An exposed β-strand edge poses a particular chemical problem. Its backbone offers hydrogen bonds to almost any partner strand, so a binder must find its specificity in the side chains nearby. On this target, a histidine kinase/HSP90-like ATPase domain-containing protein from Catellatospora methionotrophica, those side chains mix charged groups with hydrophobic ones, spread over a strand, a helix and a loop.

Target sequence: MSSANLQFSVPAGGQGVRAARDAISAAVRQWGFTDPGWVYEICAVTTELVNNAVCHGGGCRGVALSADDASVTVHVTDSSPAEPRQRPGAYGLAIVAAFARAFDTTRLPAGKRVWATMRPCPAIRA

Starting minibinder, 68 residues: SRRRRRLSAREVFRAESGDALMEIVEVKADPDDGIMQGVVRMPDGSLWFVTVELDDDGEPVHTRFERV

The predicted pose of the binder on its target:
């Protein structure tokens, strides 16, 4: 199966988080990931990452999803300057750890990128 | 600048893990490589392998968690 992706920017404030959740739900369902519990989980992870970027990361510069046959990875890039403050890379760690198999953060000159690889969607291998 | 000198591996892992959430089980990295590795335990008891890459100033530039 070919890869699929989705990219978009998130406006400041909570209304952007809802828009991101709706876009992700629609995209993963179009890609065939339709298990309602799993869709809830990736939406929860996305919401947590975006909310942290908005509330603690200087704003969300972008959200991306990438998917292949077995896994979906959520990428969130924030606008935070690379200032060495009390900004641990583990914001939202508990939520992400509950639903992802792996995650990482990468510092950038003008922000950071966080990505999380979700648990496999419960899907029937036909 | 303030404390721009290198942090210890424990200090790095605490900062990257949100220190109140995890117990550091093991650290086995040599700072000369600019990579630190270890195992942390989450409050739910799960173990995660953690790799931290550092820049030339000793600041974390990439941190990865993988469930063991």
């Amino acid at each position: 199966m070919s890869s699929a992706n989705l990219q978009f920017s998130v406006p400041a404030g909570g209304q952007g988080v809802r828009a991101a959740r709706d876009a992700i739900s629609a995209a993963v369902r179009q890609w065939g990931f339709t298990d309602p519990g799993w869709v809830y989980e990736i939406c929860a992870v996305t919401t947590e990452l975006v909310n942290n970027a908005v509330c603690h990361g200087g704003g969300c510069r972008g959200v991306a999803l990438s998917a292949d046959d077995a896994s979906v990875t959520v990428h969130v890039t924030d606008s935070s300057p690379a200032e060495p403050r009390q900004r641990p890379g583990a914001y939202g760690l508990a939520i992400v750890a509950a639903f992802a198999r792996a995650f990482d953060t990468t510092r950038l000159p003008a922000g950071k990128r966080v990505w999380a690889t979700m648990r496999p969607c419960p899907a029937i291998r036909a | 600048s303030r404390r721009r000198r290198r942090l210890s591996a424990r200090e790095v892992f605490r900062a990257e893990s949100g220190d109140a959430l995890m117990e550091i089980v093991e650290v086995k990295a040599d700072p000369d490589d600019g990579i630190m590795q270890g195992v942390v335990r989450m409050p739910d008891g799960s173990l995660w392998f953690v790799t931290v890459e550092l820049d030339d100033d000793g600041e974390p530039v990439h941190t990865r968690f993988e469930r063991v």

Every structure and binding outcome here is a computer prediction, with nothing measured at the bench. Each variant is made from the parent sequence, meaning the best design so far, and its swaps carry forward only if it improves on that parent.

## R4I, M22V, F65S and R67D

With these four swaps, the predicted grip on the target loosens sharply, and no reliable pose emerges. In the parent, binder F65 and R67 sit on strand 4 and pair with the backbone of target F103 and R101. Binder M22 rests against target L93, while loop residue R4 has no steady partner. Losing the F65 ring, which also lies against F103, could be costly, but the effects cannot be separated.

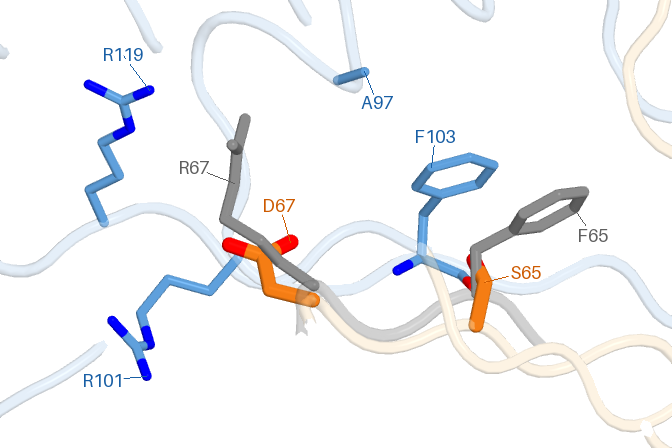
R67D and F65S overlaid on the parent's pose, with old side chains in gray, new ones in orange, and target A97, R101 and F103 in blue. Dashes in these pictures mark polar contacts in a single prediction; some don't hold up in repeat predictions, and the text doesn't count them.

## W48I

Predicted binding goes down with W48I. The tryptophan on binder strand 3 nestles against target A97, R101 and F103, whereas the isoleucine variant cannot be placed with confidence. A shorter, branched side chain probably covers this patch less well than a flat ring.

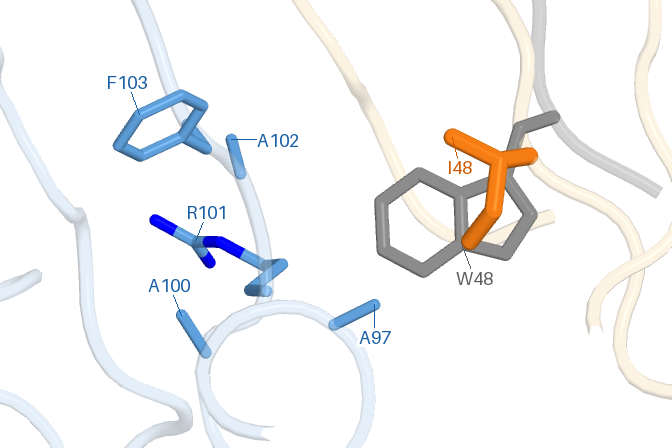
W48I beside target A97, R101 and F103.

## E16V and W48F

This pair outperforms the parent sequence in predicted binding, and both swaps carry forward. Binder F48 keeps the contacts with target A97 and F103 but drops R101. On helix 1, V16 grazes target L93, where glutamate had no steady partner.

Elsewhere, binder V61 now leans on target R107, and binder R67 gains hydrogen bonds to the backbone of A98 and A100. The smaller ring may let strand 4 settle closer, though neither swap is tested alone here.

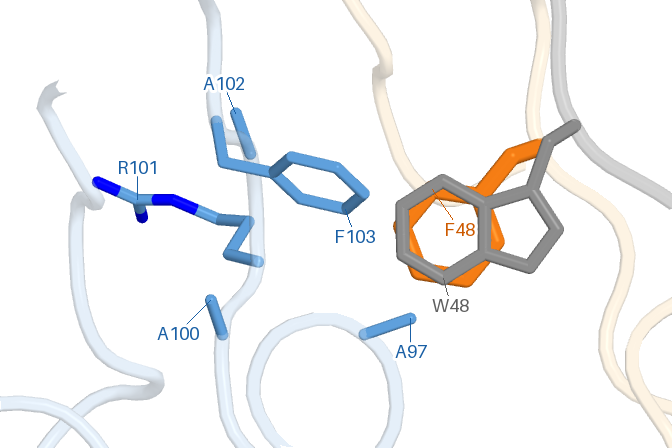
W48F with target A97, R101 and F103.

## A15Q

The computed affinity with A15Q roughly equals that of the parent, so alanine stays. This helix 1 residue only brushes target R85, and glutamine finds no lasting contact, suggesting that little is at stake in the exchange.

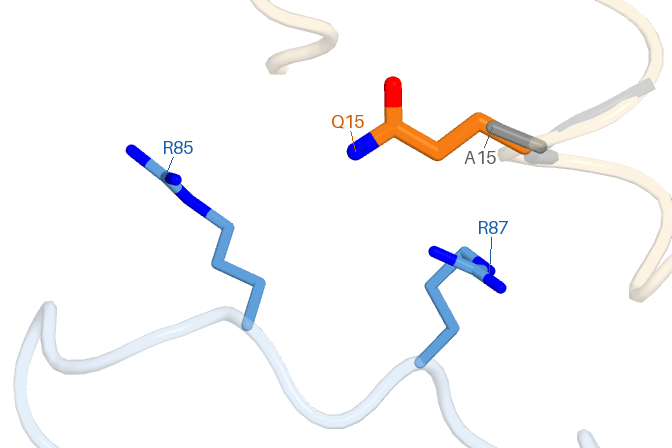
A15Q near target R85 and R87.

## H62Y

Introduce H62Y, and the predicted verdict is improvement, giving a new parent. On binder strand 4, histidine hydrogen-bonds to target D104 and lies against both D104 and T106. Tyrosine, whose hydroxyl is a good donor for a carboxylate, keeps both D104 interactions but leaves T106. With no new partner, the contacts do not explain the gain.

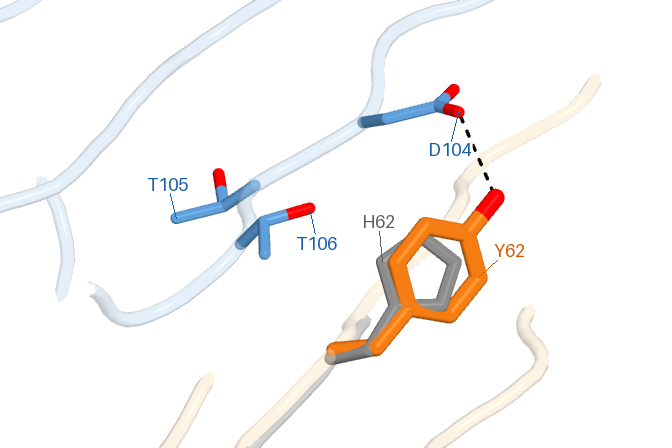
H62Y across from target D104, T105 and T106.

## A15F, M22V, F48M and Y62T

This variant looks like a big step backward in the model, with no convincing pose. Binder A15 and M22 have no steady contacts in the current parent, but F48 covers target A97 and F103, and Y62 bonds to target D104. Trading those rings for flexible methionine and short threonine plausibly weakens both patches, although any of the four swaps could contribute.

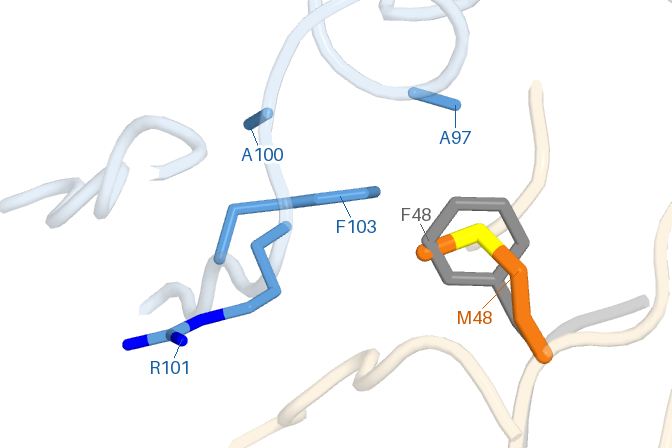
F48M beside target A97 and F103.

## F48E

The modelled grip loosens drastically with F48E. Phenylalanine's contact with target A97 and F103 gives way to a complex with no dependable arrangement. The likely reason is that glutamate must shed water to enter this hydrophobic patch and gets little in return.

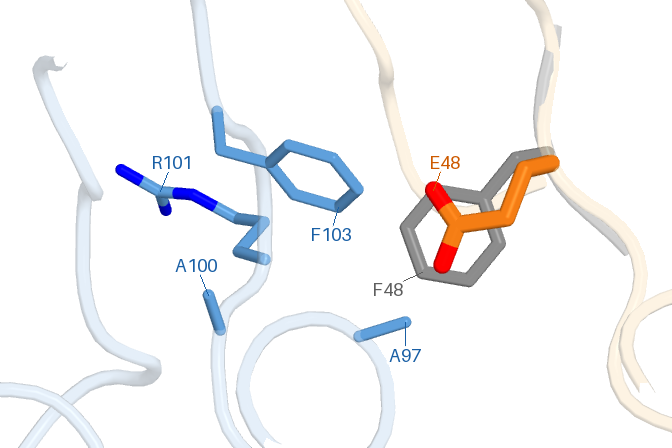
F48E overlaid on the parent's pose, near target A97 and F103.

## Y62K

With Y62K, expected binding goes down. Lysine still lies against target D104 and replaces tyrosine's hydrogen bond with a salt bridge, while binder R67 loses its packing against target R101. Pairing opposite charges is no guarantee of progress: an exposed salt bridge competes with water, and a flexible lysine may support the strand less well than a ring.

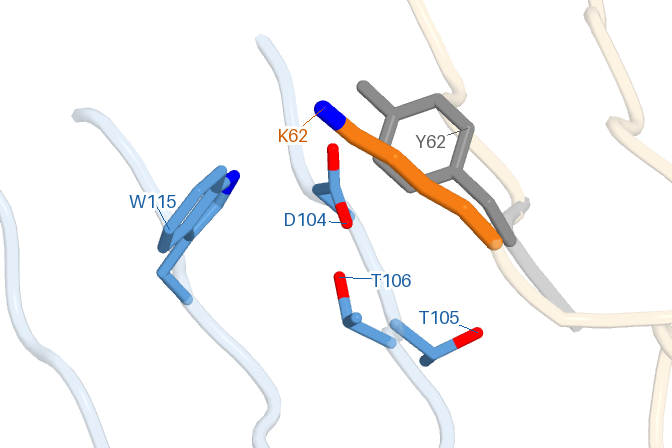
Y62K with target D104, T106 and W115.

## S17N, R64E, E66F and R67Y

In predicted binding, this variant badly underperforms the parent, and its placement is uncertain. Binder S17 only skims target L93, as E66 does R101 and A102. The other two have more to lose: R64 forms a salt bridge with target D104, and R67 hydrogen-bonds to the backbone of A97, A98 and A100. Glutamate could repel D104, and tyrosine lacks arginine's array of donors, but neither effect is isolated.

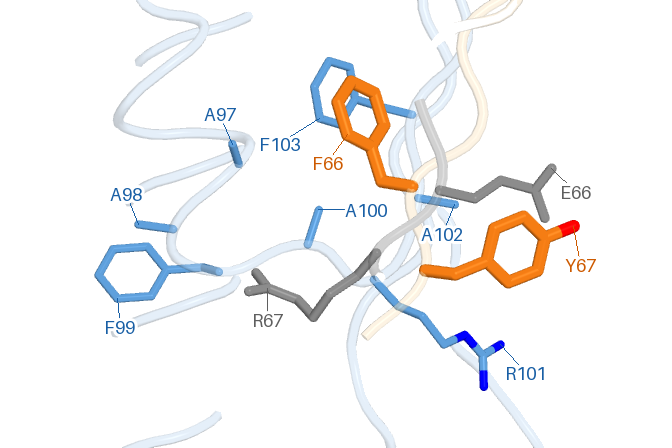
R67Y and E66F overlaid on the parent's pose, along target A97 through F103.

## V16E

The predicted affinity with V16E exceeds that of the parent, so the original glutamate returns and carries forward. Valine only grazes target A90 and L93, whereas glutamate now forms a salt bridge with R107. Binder loop residue D19 also gains contact with target G89 and a backbone hydrogen bond with Y91, despite approaching the like charge of E48. The benefit may come from the charge pair, the loop contacts or both.

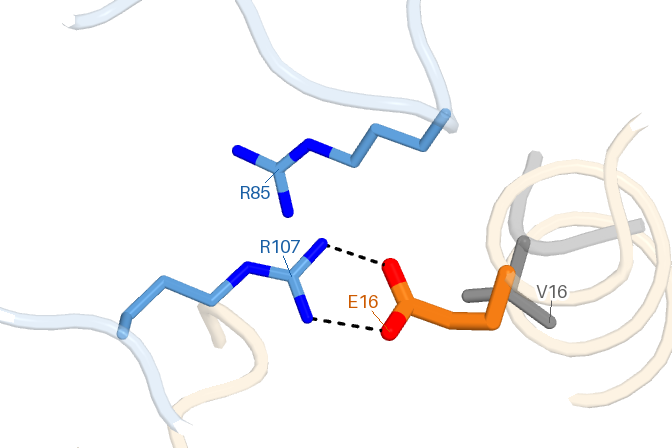
V16E near target R85 and R107.

## A9V, G18Y, P43A and V61N

When these four swaps go in, the computed verdict is improvement, and all join the parent sequence. In the binder loop, G18 scarcely reaches target Y91 and L93, while tyrosine settles against both. Binder positions 9 and 43 have no steady target contact before or after, and N61 keeps valine's backbone bond to target R107. Binder D19 gives up its G89 and Y91 contacts. The added ring is a tempting explanation, but this variant cannot assign the credit.

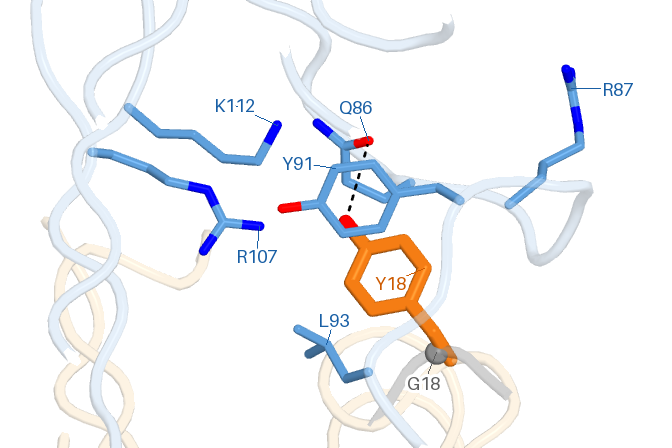
G18Y beside target Y91 and L93.

## P60D and R64Q

Honestly, this pair looks like a major setback for predicted binding, and it yields no trustworthy pose. Binder loop residue P60 only brushes target R107, while R64 pairs its charge with D104. Neutral glutamine cannot keep that salt bridge, and removing proline may also loosen the approach to strand 4.

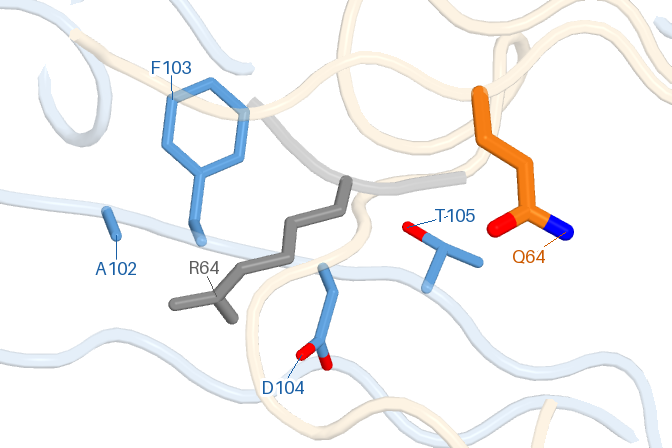
R64Q overlaid on the parent's pose, opposite target A102 through T105.

## F65W

The predicted hold on the target loosens with F65W. Both residues pair with the backbone of target F103 and rest against it. The visible losses are elsewhere: binder D19 leaves target G92, loses its hydrogen bond to the L93 backbone and moves away from E48. The larger ring may shift the binder enough to disturb that loop.

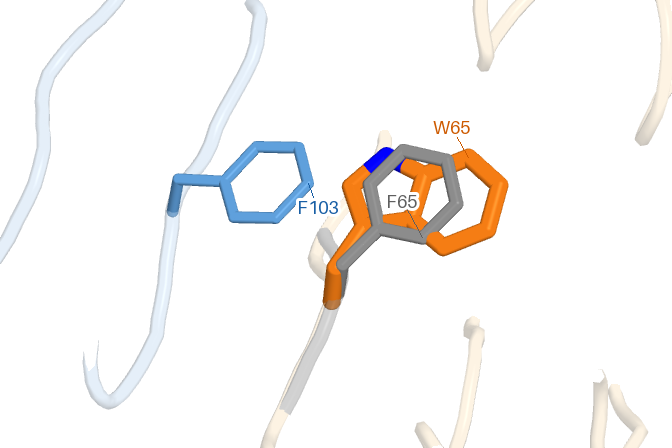
F65W against target F103.

## S17D, D19S, N61G and R64Q

Modelled binding falls steeply with these swaps, leaving no clear docking position. In the parent, binder D19 tucks against target G92 and A94 and hydrogen-bonds to the backbone of L93 and A94, a natural role for aspartate at the start of a helix. Serine may be too short for it. The variant also removes the R64 charge facing target D104, puts flexible glycine opposite R107 and adds an acid near L93, so the blame could be shared.

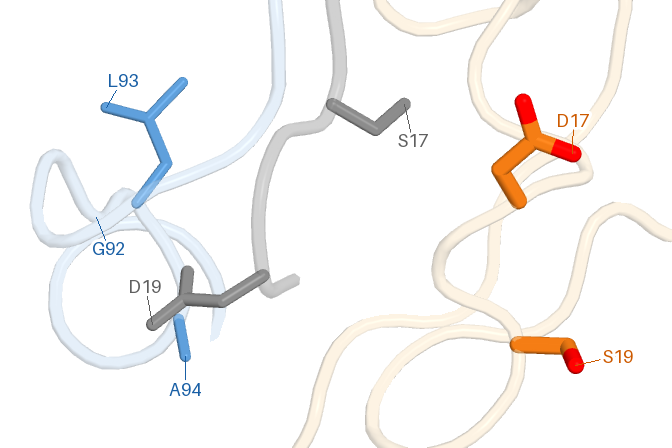
D19S and S17D overlaid on the parent's pose, near target G92, L93 and A94.

## Y18L and R67P

This variant is predicted to underperform the parent by a wide margin, and no credible complex forms. Binder Y18 had covered target Y91 and L93, while R67 had paired with the R101 backbone and bonded to the end of the neighbouring helix. Proline has neither a backbone NH nor side-chain donors, making it the likelier culprit, though an unproven one.

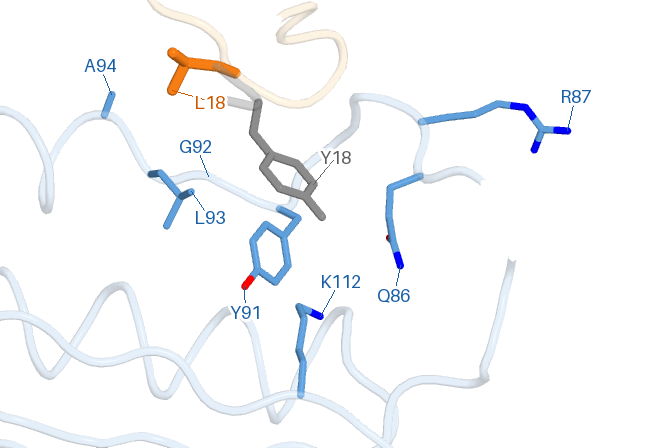
Y18L overlaid on the parent's pose, beside target Y91 and L93.

## E16R

The expected affinity with E16R trails far behind that of the parent. In this parent, binder E16 only grazes target L93 and no longer shows its R107 salt bridge. Arginine gains packing and a salt bridge with target E83, and binder D19 moves away from target E48. Both changes sound favorable, so the contacts do not account for the loss.

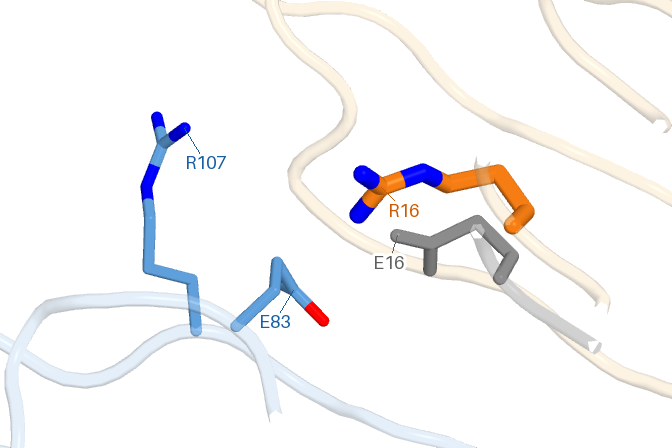
E16R with target E83 and R107.

## R4K

If R4K is introduced, the predicted verdict is severe impairment. Arginine in this binder loop makes only glancing contact with target R85, and lysine makes no steady contact at all. The charge is unchanged, and so small a difference leaves the large drop unexplained.

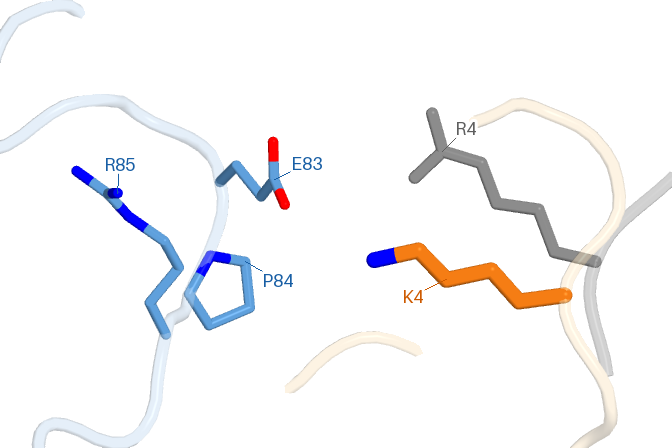
R4K near target E83, P84 and R85.

## Y18S

Y18S looks like a wash in the prediction, so tyrosine stays. Serine keeps contact with target L93 and exchanges the ring's packing against Y91 for a hydrogen bond to its backbone. This loop position apparently has more than one way to engage the target, and an aromatic ring is optional.

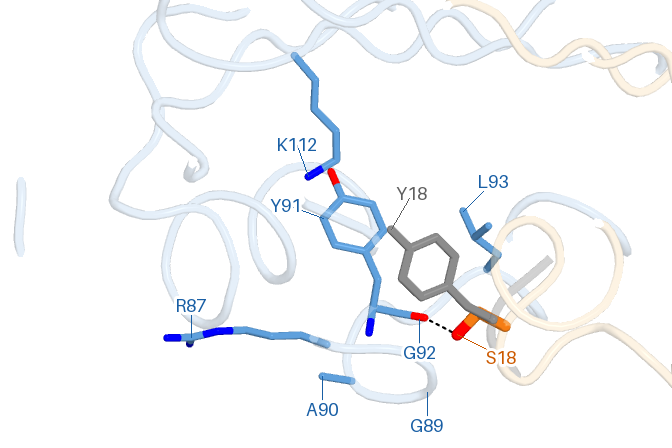
Y18S beside target Y91, G92 and L93.

## What this target wants

The best design is the one formed by adding A9V, G18Y, P43A and V61N to the earlier W48F and H62Y, with position 16 back at glutamate. It is predicted to bind far better than the start, with a confidently modelled interface.

Final sequence: SRRRRRLSVREVFRAESYDALMEIVEVKADPDDGIMQGVVRMADGSLFFVTVELDDDGEPNYTRFERV

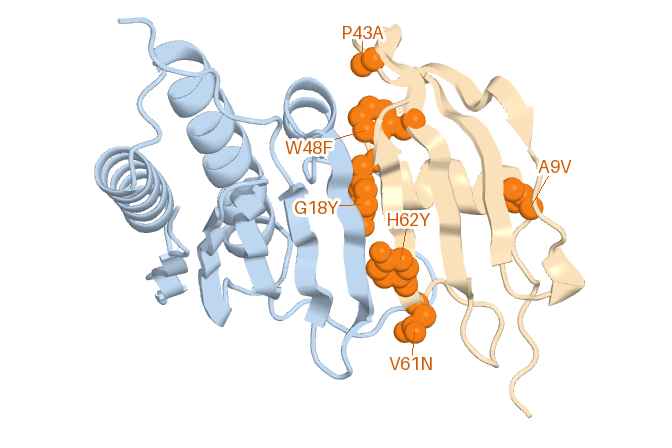
The final complex, with the target in pale blue, the binder in pale orange and side chains that differ from the start as orange spheres.

The predictions favor a binder that extends the target's sheet, with binder positions 61, 63, 65 and 67 pairing with the backbone of target R107, T105, F103 and R101. Along that strand, they favor tyrosine at 62 and arginine at 64 to meet target D104, and arginine at 67 to bond to the backbone of A97, A98 and A100. The case for both arginines rests on contacts and combined swaps.

For the hydrophobic patch at target A97 and F103, the preferred side chain is a modest aromatic ring, phenylalanine at binder 48 and 65, with M42 alongside. In the binder loop, D19 bonds to the backbone of target L93 and A94, A20 lies against them, and position 18 accepts tyrosine or serine. Binder L7 and E59 engage target R85 through packing and a salt bridge.

The predictions argue against glutamate or isoleucine at binder 48, extra bulk at 65, and lysine at 62. They also favor keeping E16 and R4, although the contacts leave the reasons unclear. Avoid judging a swap by a new salt bridge alone, since both Y62K and E16R gain one while predicted binding falls.